Researcher: The target is a nucleotidyl transferase AbiEii/AbiGii toxin family protein from Gammaproteobacteria.

Target sequence: MIFLKIIRGFLRPQPLQINYDFLPDGYSDMLILTESLDEVMADKIISLPATTRYVRHRDIWDLAWLQQQGATLNMDLVKNKVSDYKLERFNKMLENFLERLPGIVSSEAFIAEMKRFLPTDVFDRTLAQDKFQVYLQTTLAKLFKTVSNELLGNVTNNEFRM

Starting minibinder: MYSLVMAIFIISDNAMERRGFRRGEPGLYFEFEERADELFYDAVKRLQRGDLSDEEAERVARDFLRKIARLFEYYDDRIERAERARRQ

Folding the sequences together gives this model.
Amino acid sequence: MIFLKIIRGFLRPQPLQINYDFLPDGYSDMLILTESLDEVMADKIISLPATTRYVRHRDIWDLAWLQQQGATLNMDLVKNKVSDYKLERFNKMLENFLERLPGIVSSEAFIAEMKRFLPTDVFDRTLAQDKFQVYLQTTLAKLFKTVSNELLGNVTNNEFRM
Amino acid sequence: MYSLVMAIFIISDNAMERRGFRRGEPGLYFEFEERADELFYDAVKRLQRGDLSDEEAERVARDFLRKIARLFEYYDDRIERAERARRQ
């Protein structure tokens, strides 16, 4: 048997409909064992700031896409990965990534890579529009700022006990 | 179907990246990624044909799933063999 095992344990109902669509002839043992969308999000949250030798332009697109599919930030997963990978300077990596993010999203290199990767109609309704580039920068910046605050234990709570 | 094809691609690519880097074979991940990109692009181009029935679109997604899974299995095996060779 050389076939796929369908993914199990996904947290998103719509993507997990794969089982019903891909088992027309009773090949239930043909499943892909992979990560949940929340775990994929956590992996990319680590890899984007921690990868210094090159820019993984598609990870930027993927994170925004994952949020639209309902993936959520799981700080337990992120904290475990920072610990497991021994990323002692990860907060600095986050700070540096946040500073670079607007330049990356607006760069010719990012646009050219995504234009090759995306279908023309998807590109035209997203990255070809200035408002989408602002959306992408804002969405990722908000996500990574939340990660940074949670890792430092900075709880920004405007409520006061009186 | 496009969202499903995108989900399969993103999940598979991320899972292979983890395997390649954690087992000391990032080069095998990069080989996988290049080939996976080609499969993804082909599937999306087929889905962009504006005259596809729901059944035809599902067939494209199923074909992509089968191809990406075989590619994943192939590189997963190569990573395992390379790791075993280093331990001997």

Modeller: All structures and binding effects discussed here are predicted rather than measured.

Researcher: The first variant combines R22->L in helix 1, E33->Q in helix 2 and R62->L in helix 3. How does it fare?

Modeller: The calculation rates it about level with the starting design, which stays. Binder L22 gains contact with target F10 and lies more fully against Y85, while Q33 gives up salt bridges to target R56 and R58. Position 62 trades backbone hydrogen bonds with target D21 and F22 for contact with Y27. Nonpolar gains may offset polar losses.

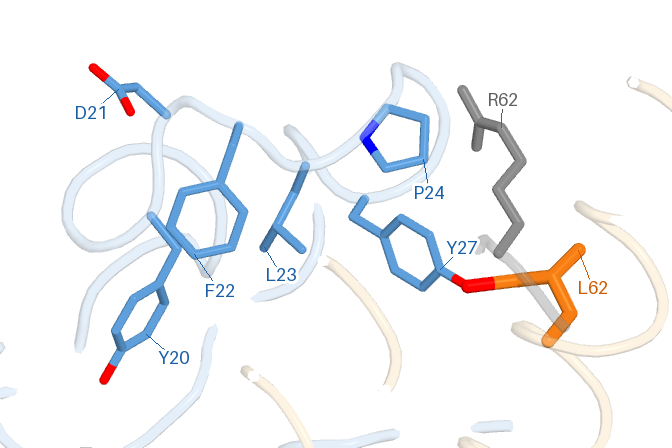
R62->L is shown near target D21, F22 and Y27, with the old side chain gray, the new one orange and target residues blue. Each close-up shows one of several predicted models, with close polar atoms joined by dashes; the description keeps to bonds found in a majority of the models.

Researcher: What about S12->L in helix 1?

Modeller: Predicted binding is essentially unchanged, so serine stays. The binder repositions, but neither side chain makes lasting contact with the target, suggesting that leucine's extra nonpolar surface goes unused.

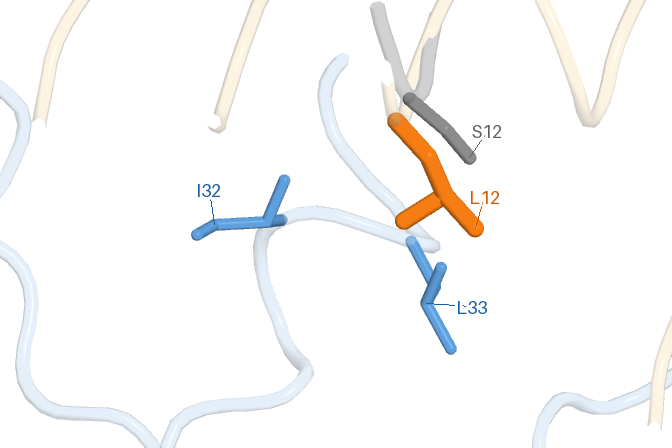
S12->L is shown with target I32 and L33.

Researcher: And Y2->W and M6->Y in helix 1, with E58->R in helix 3?

Modeller: This variant is favored by the calculation and becomes the best design so far, carrying all three edits forward. In an adjusted pose, binder W2 keeps tyrosine's contacts with target P119 and V122 and adds L118. Binder M6 touches only target W65, whereas Y6 also reaches W61 and F117 and hydrogen-bonds to D62. Position 58 has no stable contact either way. The larger rings plausibly fill this hydrophobic surface better, though the edits' contributions are not separated here.

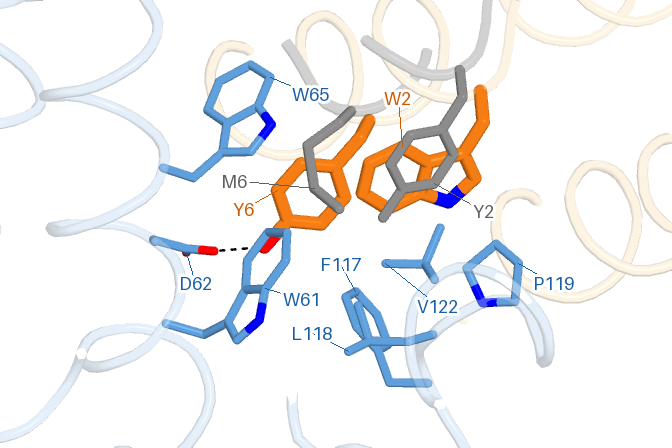
Y2->W and M6->Y appear with target W61, D62, W65, F117, L118, P119 and V122.

Researcher: What follows from M1->I at the N-terminus and A7->L in helix 1?

Modeller: A weaker binder is expected, and both edits are dropped. Position 1 remains off the interface. Binder A7 rests against target W65, but L7 meets target Y20 instead as the binder moves. Leucine may be too bulky for alanine's place.

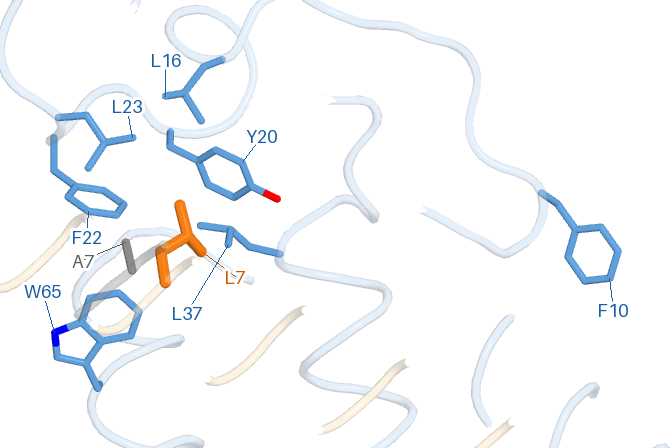
A7->L is drawn with target Y20, F22 and W65.

Researcher: Suppose position 2 goes back, with W2->Y alone.

Modeller: The calculation disfavors that, so tryptophan stays. Of target L118, P119 and V122, tyrosine holds only P119, and in the altered pose binder Q48 loses a hydrogen bond to target T120. This isolates a benefit of W2, probably because its broader ring spans more of the patch.

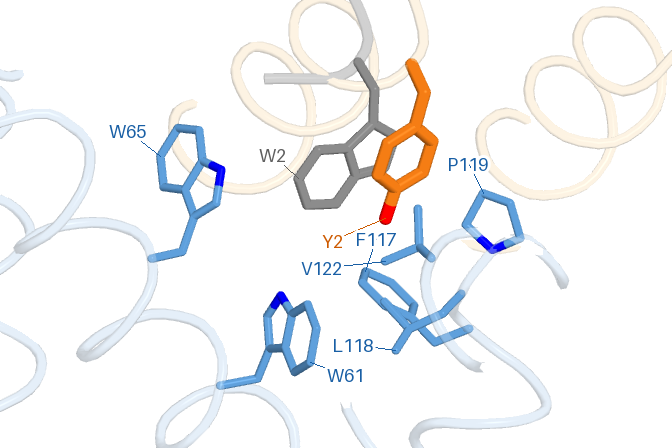
W2->Y is shown beside target L118, P119 and V122.

Researcher: How does D37->E in helix 2 do?

Modeller: It is expected to be a stronger binder and is now the best design so far. Binder D37 forms a salt bridge with target R58, while E37 lies against target F117 in a changed pose. The extra methylene may help it reach the ring, although the contacts do not fully explain why that outweighs a salt bridge.

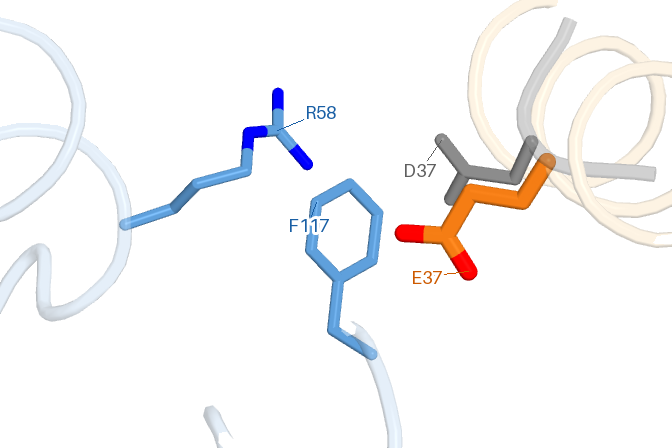
D37->E appears with target R58 and F117.

Researcher: Next is R18->Y in helix 1 with L65->F in helix 3.

Modeller: The pair is disfavored by the calculation and set aside. Binder R18 forms salt bridges with target E35, E39 and D43, which tyrosine abandons for target I7. Position 65 also loses its contact with target M30. Removing a positive charge from the acidic patch is a likely cost, but either edit could contribute.

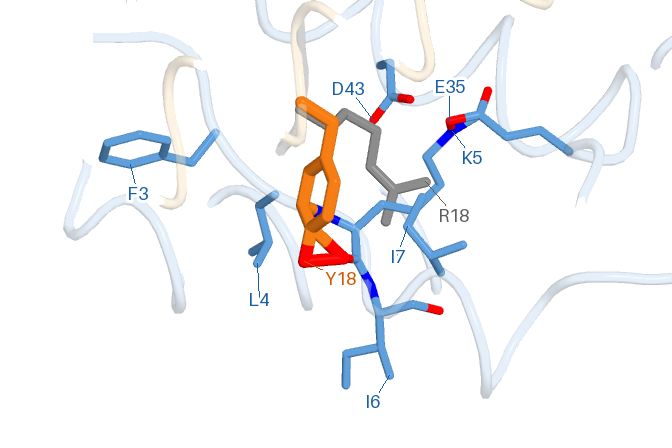
R18->Y is drawn with target I7, E35 and D43.

Researcher: And R18->M by itself?

Modeller: Weaker binding is expected, so arginine remains. Methionine still touches target D43 but cannot form salt bridges, and binder E37 leaves target F117 as the pose changes. A long, flexible side chain seems insufficient without the charge.

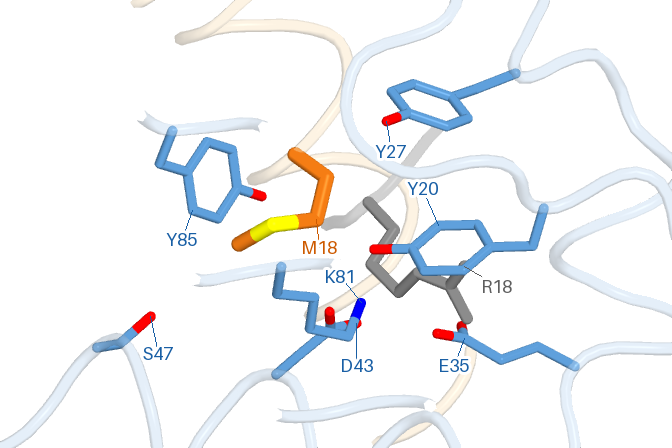
R18->M is shown with target E35, D43 and K81.

Researcher: What happens with R19->E in helix 1 and E73->L in helix 3?

Modeller: The calculation disfavors them, and neither is kept. Binder R19 only grazes target R8, F10 and L11, and E19 has no lasting partner. Position 73 stays off the interface. The binder moves and its E37 loses target F117, but contacts at the edited sites explain little.

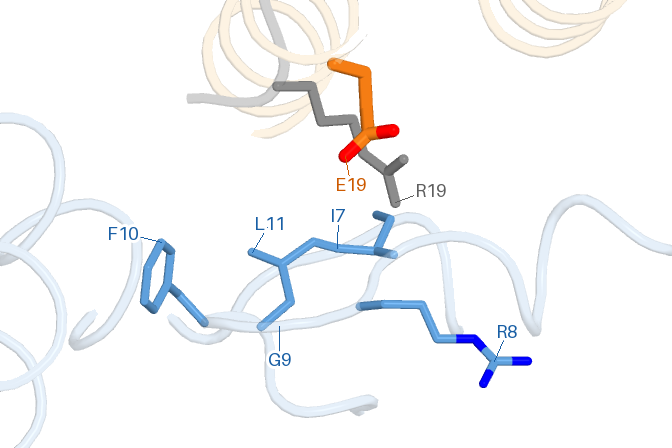
R19->E appears near target R8, F10 and L11.

Researcher: What does R62->L do on its own?

Modeller: It makes little difference to predicted binding and is not adopted. Binder R62 now hydrogen-bonds to the backbone of target G26 and touches M30. With leucine, the binder resettles and meets target F22 and L23. This target loop seems to accept either polar or nonpolar contact.

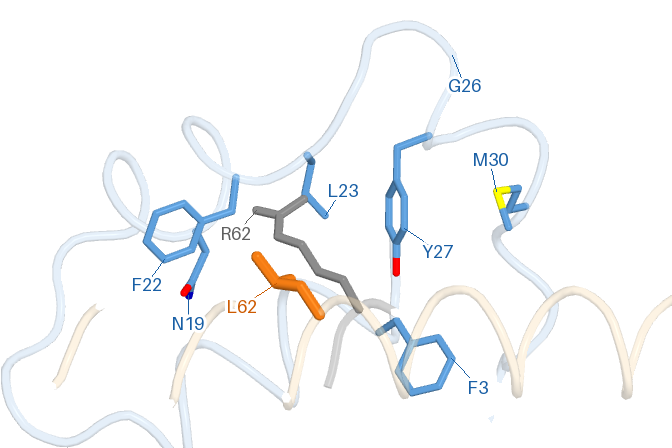
R62->L is drawn with target F22, L23, G26 and M30.

Researcher: How about E17->K in helix 1?

Modeller: That is expected to be a weaker binder, so glutamate stays. A salt bridge with target R56 gives way to two positive charges close together, which probably repel. In the resulting pose, binder I10 also loses target L66, and binder E37 loses target F117.

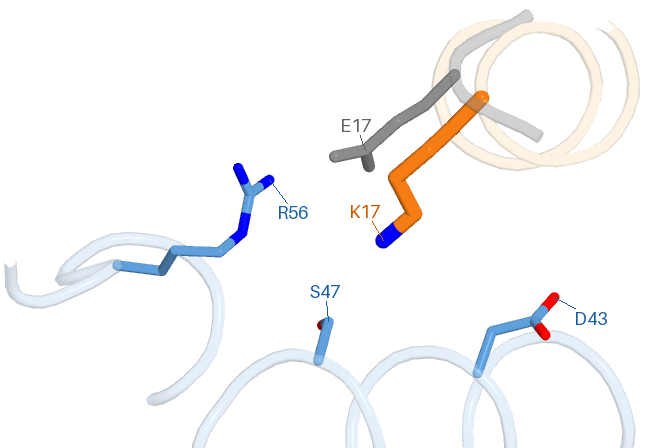
E17->K is shown with target D43, S47 and R56.

Researcher: And F9->E in helix 1 together with E37->Y in helix 2?

Modeller: They are strongly disfavored by the calculation and discarded. Binder F9 lies against target R58 and F117, whereas E9 makes only a salt bridge to that arginine. Binder Y37 also leaves target F117 and just brushes R58. As the binder moves, its D13 and E33 lose their own bridges to target R58. The new charge pair apparently cannot repay these losses, though the blame cannot be divided between the edits.

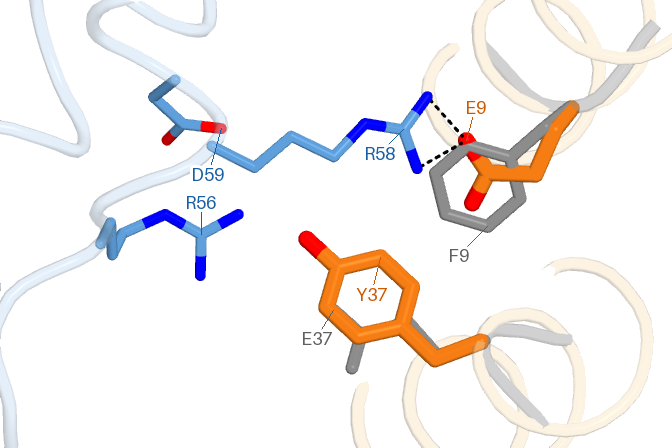
F9->E and E37->Y appear with target R56, R58 and D59, with the old binder laid onto the new pose.

Researcher: What about R58->H in the binder's helix 3?

Modeller: The calculation has no real preference, and arginine is retained. It skims target P24 and Y27, while histidine sits against P24 and hydrogen-bonds to Y27. The closer contact brings no evident gain, so this site may contribute little.

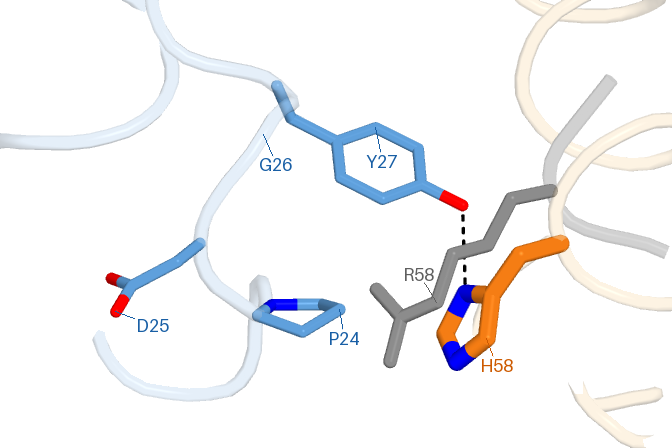
R58->H is drawn beside target P24 and Y27.

Researcher: Then L4->I in helix 1 with R58->L?

Modeller: Expected binding is about the same, so neither edit carries forward. Binder position 4 gives up target L23 and Y27 for a glancing contact with M30, while binder L58 takes up target L23. In the new pose, binder F72 gains target F3 and binder W2 loses target L118. These exchanges may roughly cancel.

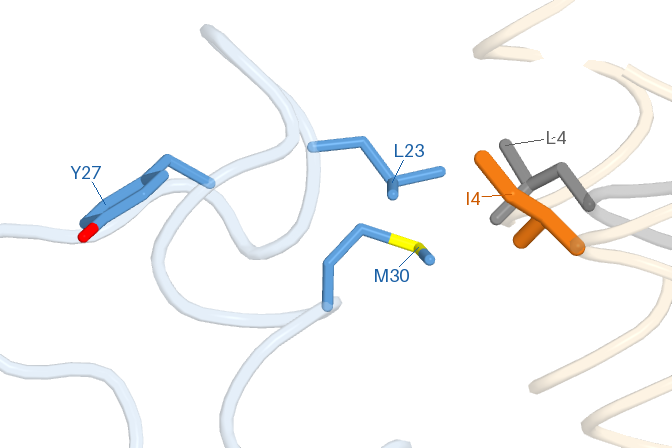
L4->I is shown with target L23, Y27 and M30.

Researcher: How do W2->V and R62->I fare together?

Modeller: A much weaker binder is expected, and both are rejected. Binder W2 reaches target W61, L118, P119 and V122, and binder R62 reaches target G26 and M30. Neither replacement holds any stable contact in the rearranged complex. The earlier single edits point to losing tryptophan as the likelier cause, though isoleucine's effect is not isolated.

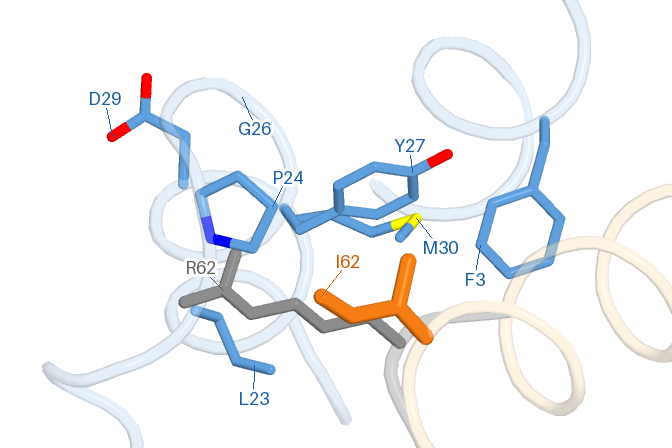
R62->I appears with target G26, Y27 and M30.

Researcher: What does R18->F give?

Modeller: It is disfavored by the calculation, leaving the best design so far unchanged. Phenylalanine meets target I6 instead of bridging to E35, E39 and D43. Tyrosine, methionine and phenylalanine all lack arginine's charge, which supports the inference that charge matters here.

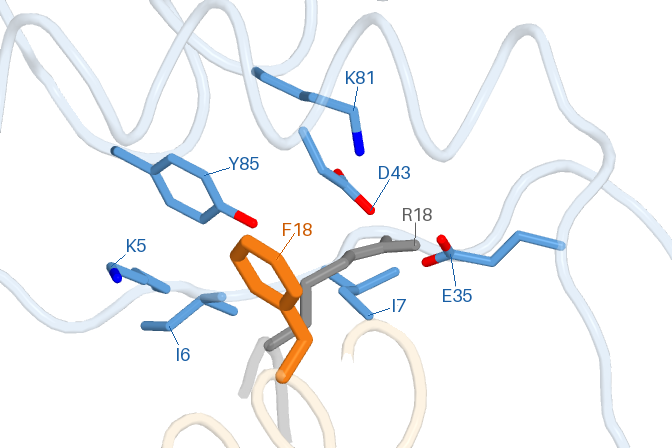
R18->F is drawn with target I6, E35 and D43.

Researcher: And A7->M, F9->H and E17->R, all in helix 1?

Modeller: This variant is expected to be a far weaker binder and is not kept. Binder M7 retains target W65 but loses F22. Binder H9 loses target F117 and scarcely reaches R58. Binder R17 gains a salt bridge to target D59, yet sits near the positive K44 and R56. The binder also moves, breaking its D13 bridge to target R58. Repulsion and lost aromatic contact could both contribute.

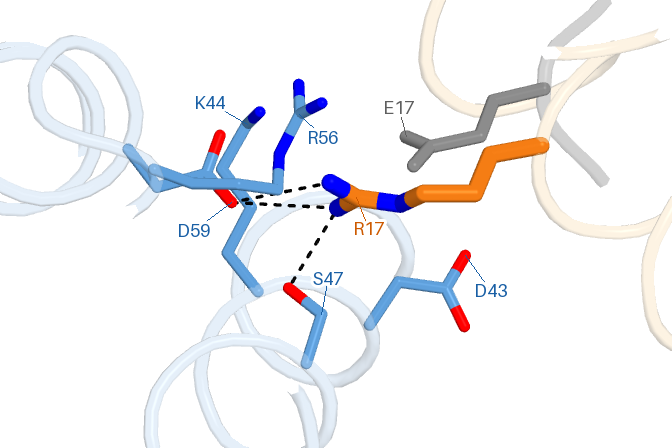
E17->R is shown with target K44, R56 and D59.

Researcher: What about F40->Y and Y41->L in helix 2?

Modeller: The calculation favors the pair, making it the best design so far. Binder Y40 preserves phenylalanine's contact with target F117 and adds a hydrogen bond to its backbone. Position 41 stays peripheral, grazing target R116 and, as leucine, F117 too. The added hydroxyl is a plausible reason, but no variant separates the edits.

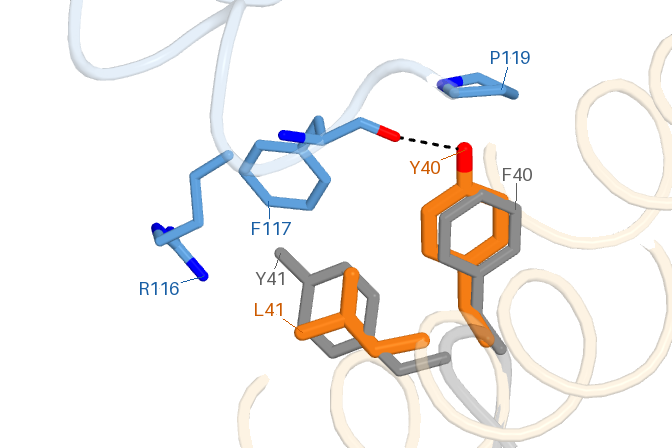
F40->Y and Y41->L appear with target R116, F117 and P119.

Researcher: Which design is best overall?

Modeller: That last one, which carries Y2->W, M6->Y, D37->E, F40->Y, Y41->L and E58->R. It is expected to be a much stronger binder than the start, and its interface is predicted with confidence.

Final sequence: MWSLVYAIFIISDNAMERRGFRRGEPGLYFEFEERAEELYLDAVKRLQRGDLSDEEARRVARDFLRKIARLFEYYDDRIERAERARRQ

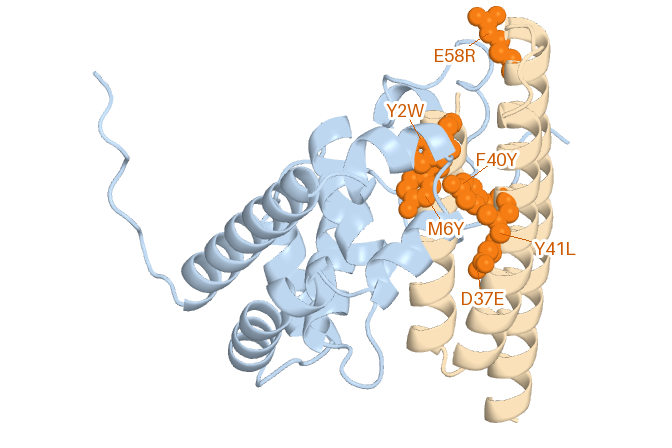
The whole final complex shows the target in pale blue and the binder in pale orange, with side chains that differ from the start as orange spheres.

Researcher: So what does this target want from a binder?

Modeller: The predictions favor large aromatic side chains against target W61, W65 and the stretch from F117 to V122. Tryptophan at binder position 2 has the most direct support, while the evidence for Y6, F9 and Y40 comes from combined edits. Both tyrosines pair ring contact with a hydrogen bond. Glutamate is preferred to aspartate at binder position 37, where it ends up touching target F117 and bridging to R116.

They also favor complementary charges along helix 1: binder R18 against target E35 and D43, binder E17 against target R56, and binder D13, never edited, against target R58.

The changes to avoid, by these predictions, are a smaller side chain at binder position 2, an uncharged one at 18 and a positive one at 17. Replacing F9 or enlarging A7 also looks unfavorable, with less certainty. Single edits at binder positions 12, 58 and 62 leave predicted binding about the same.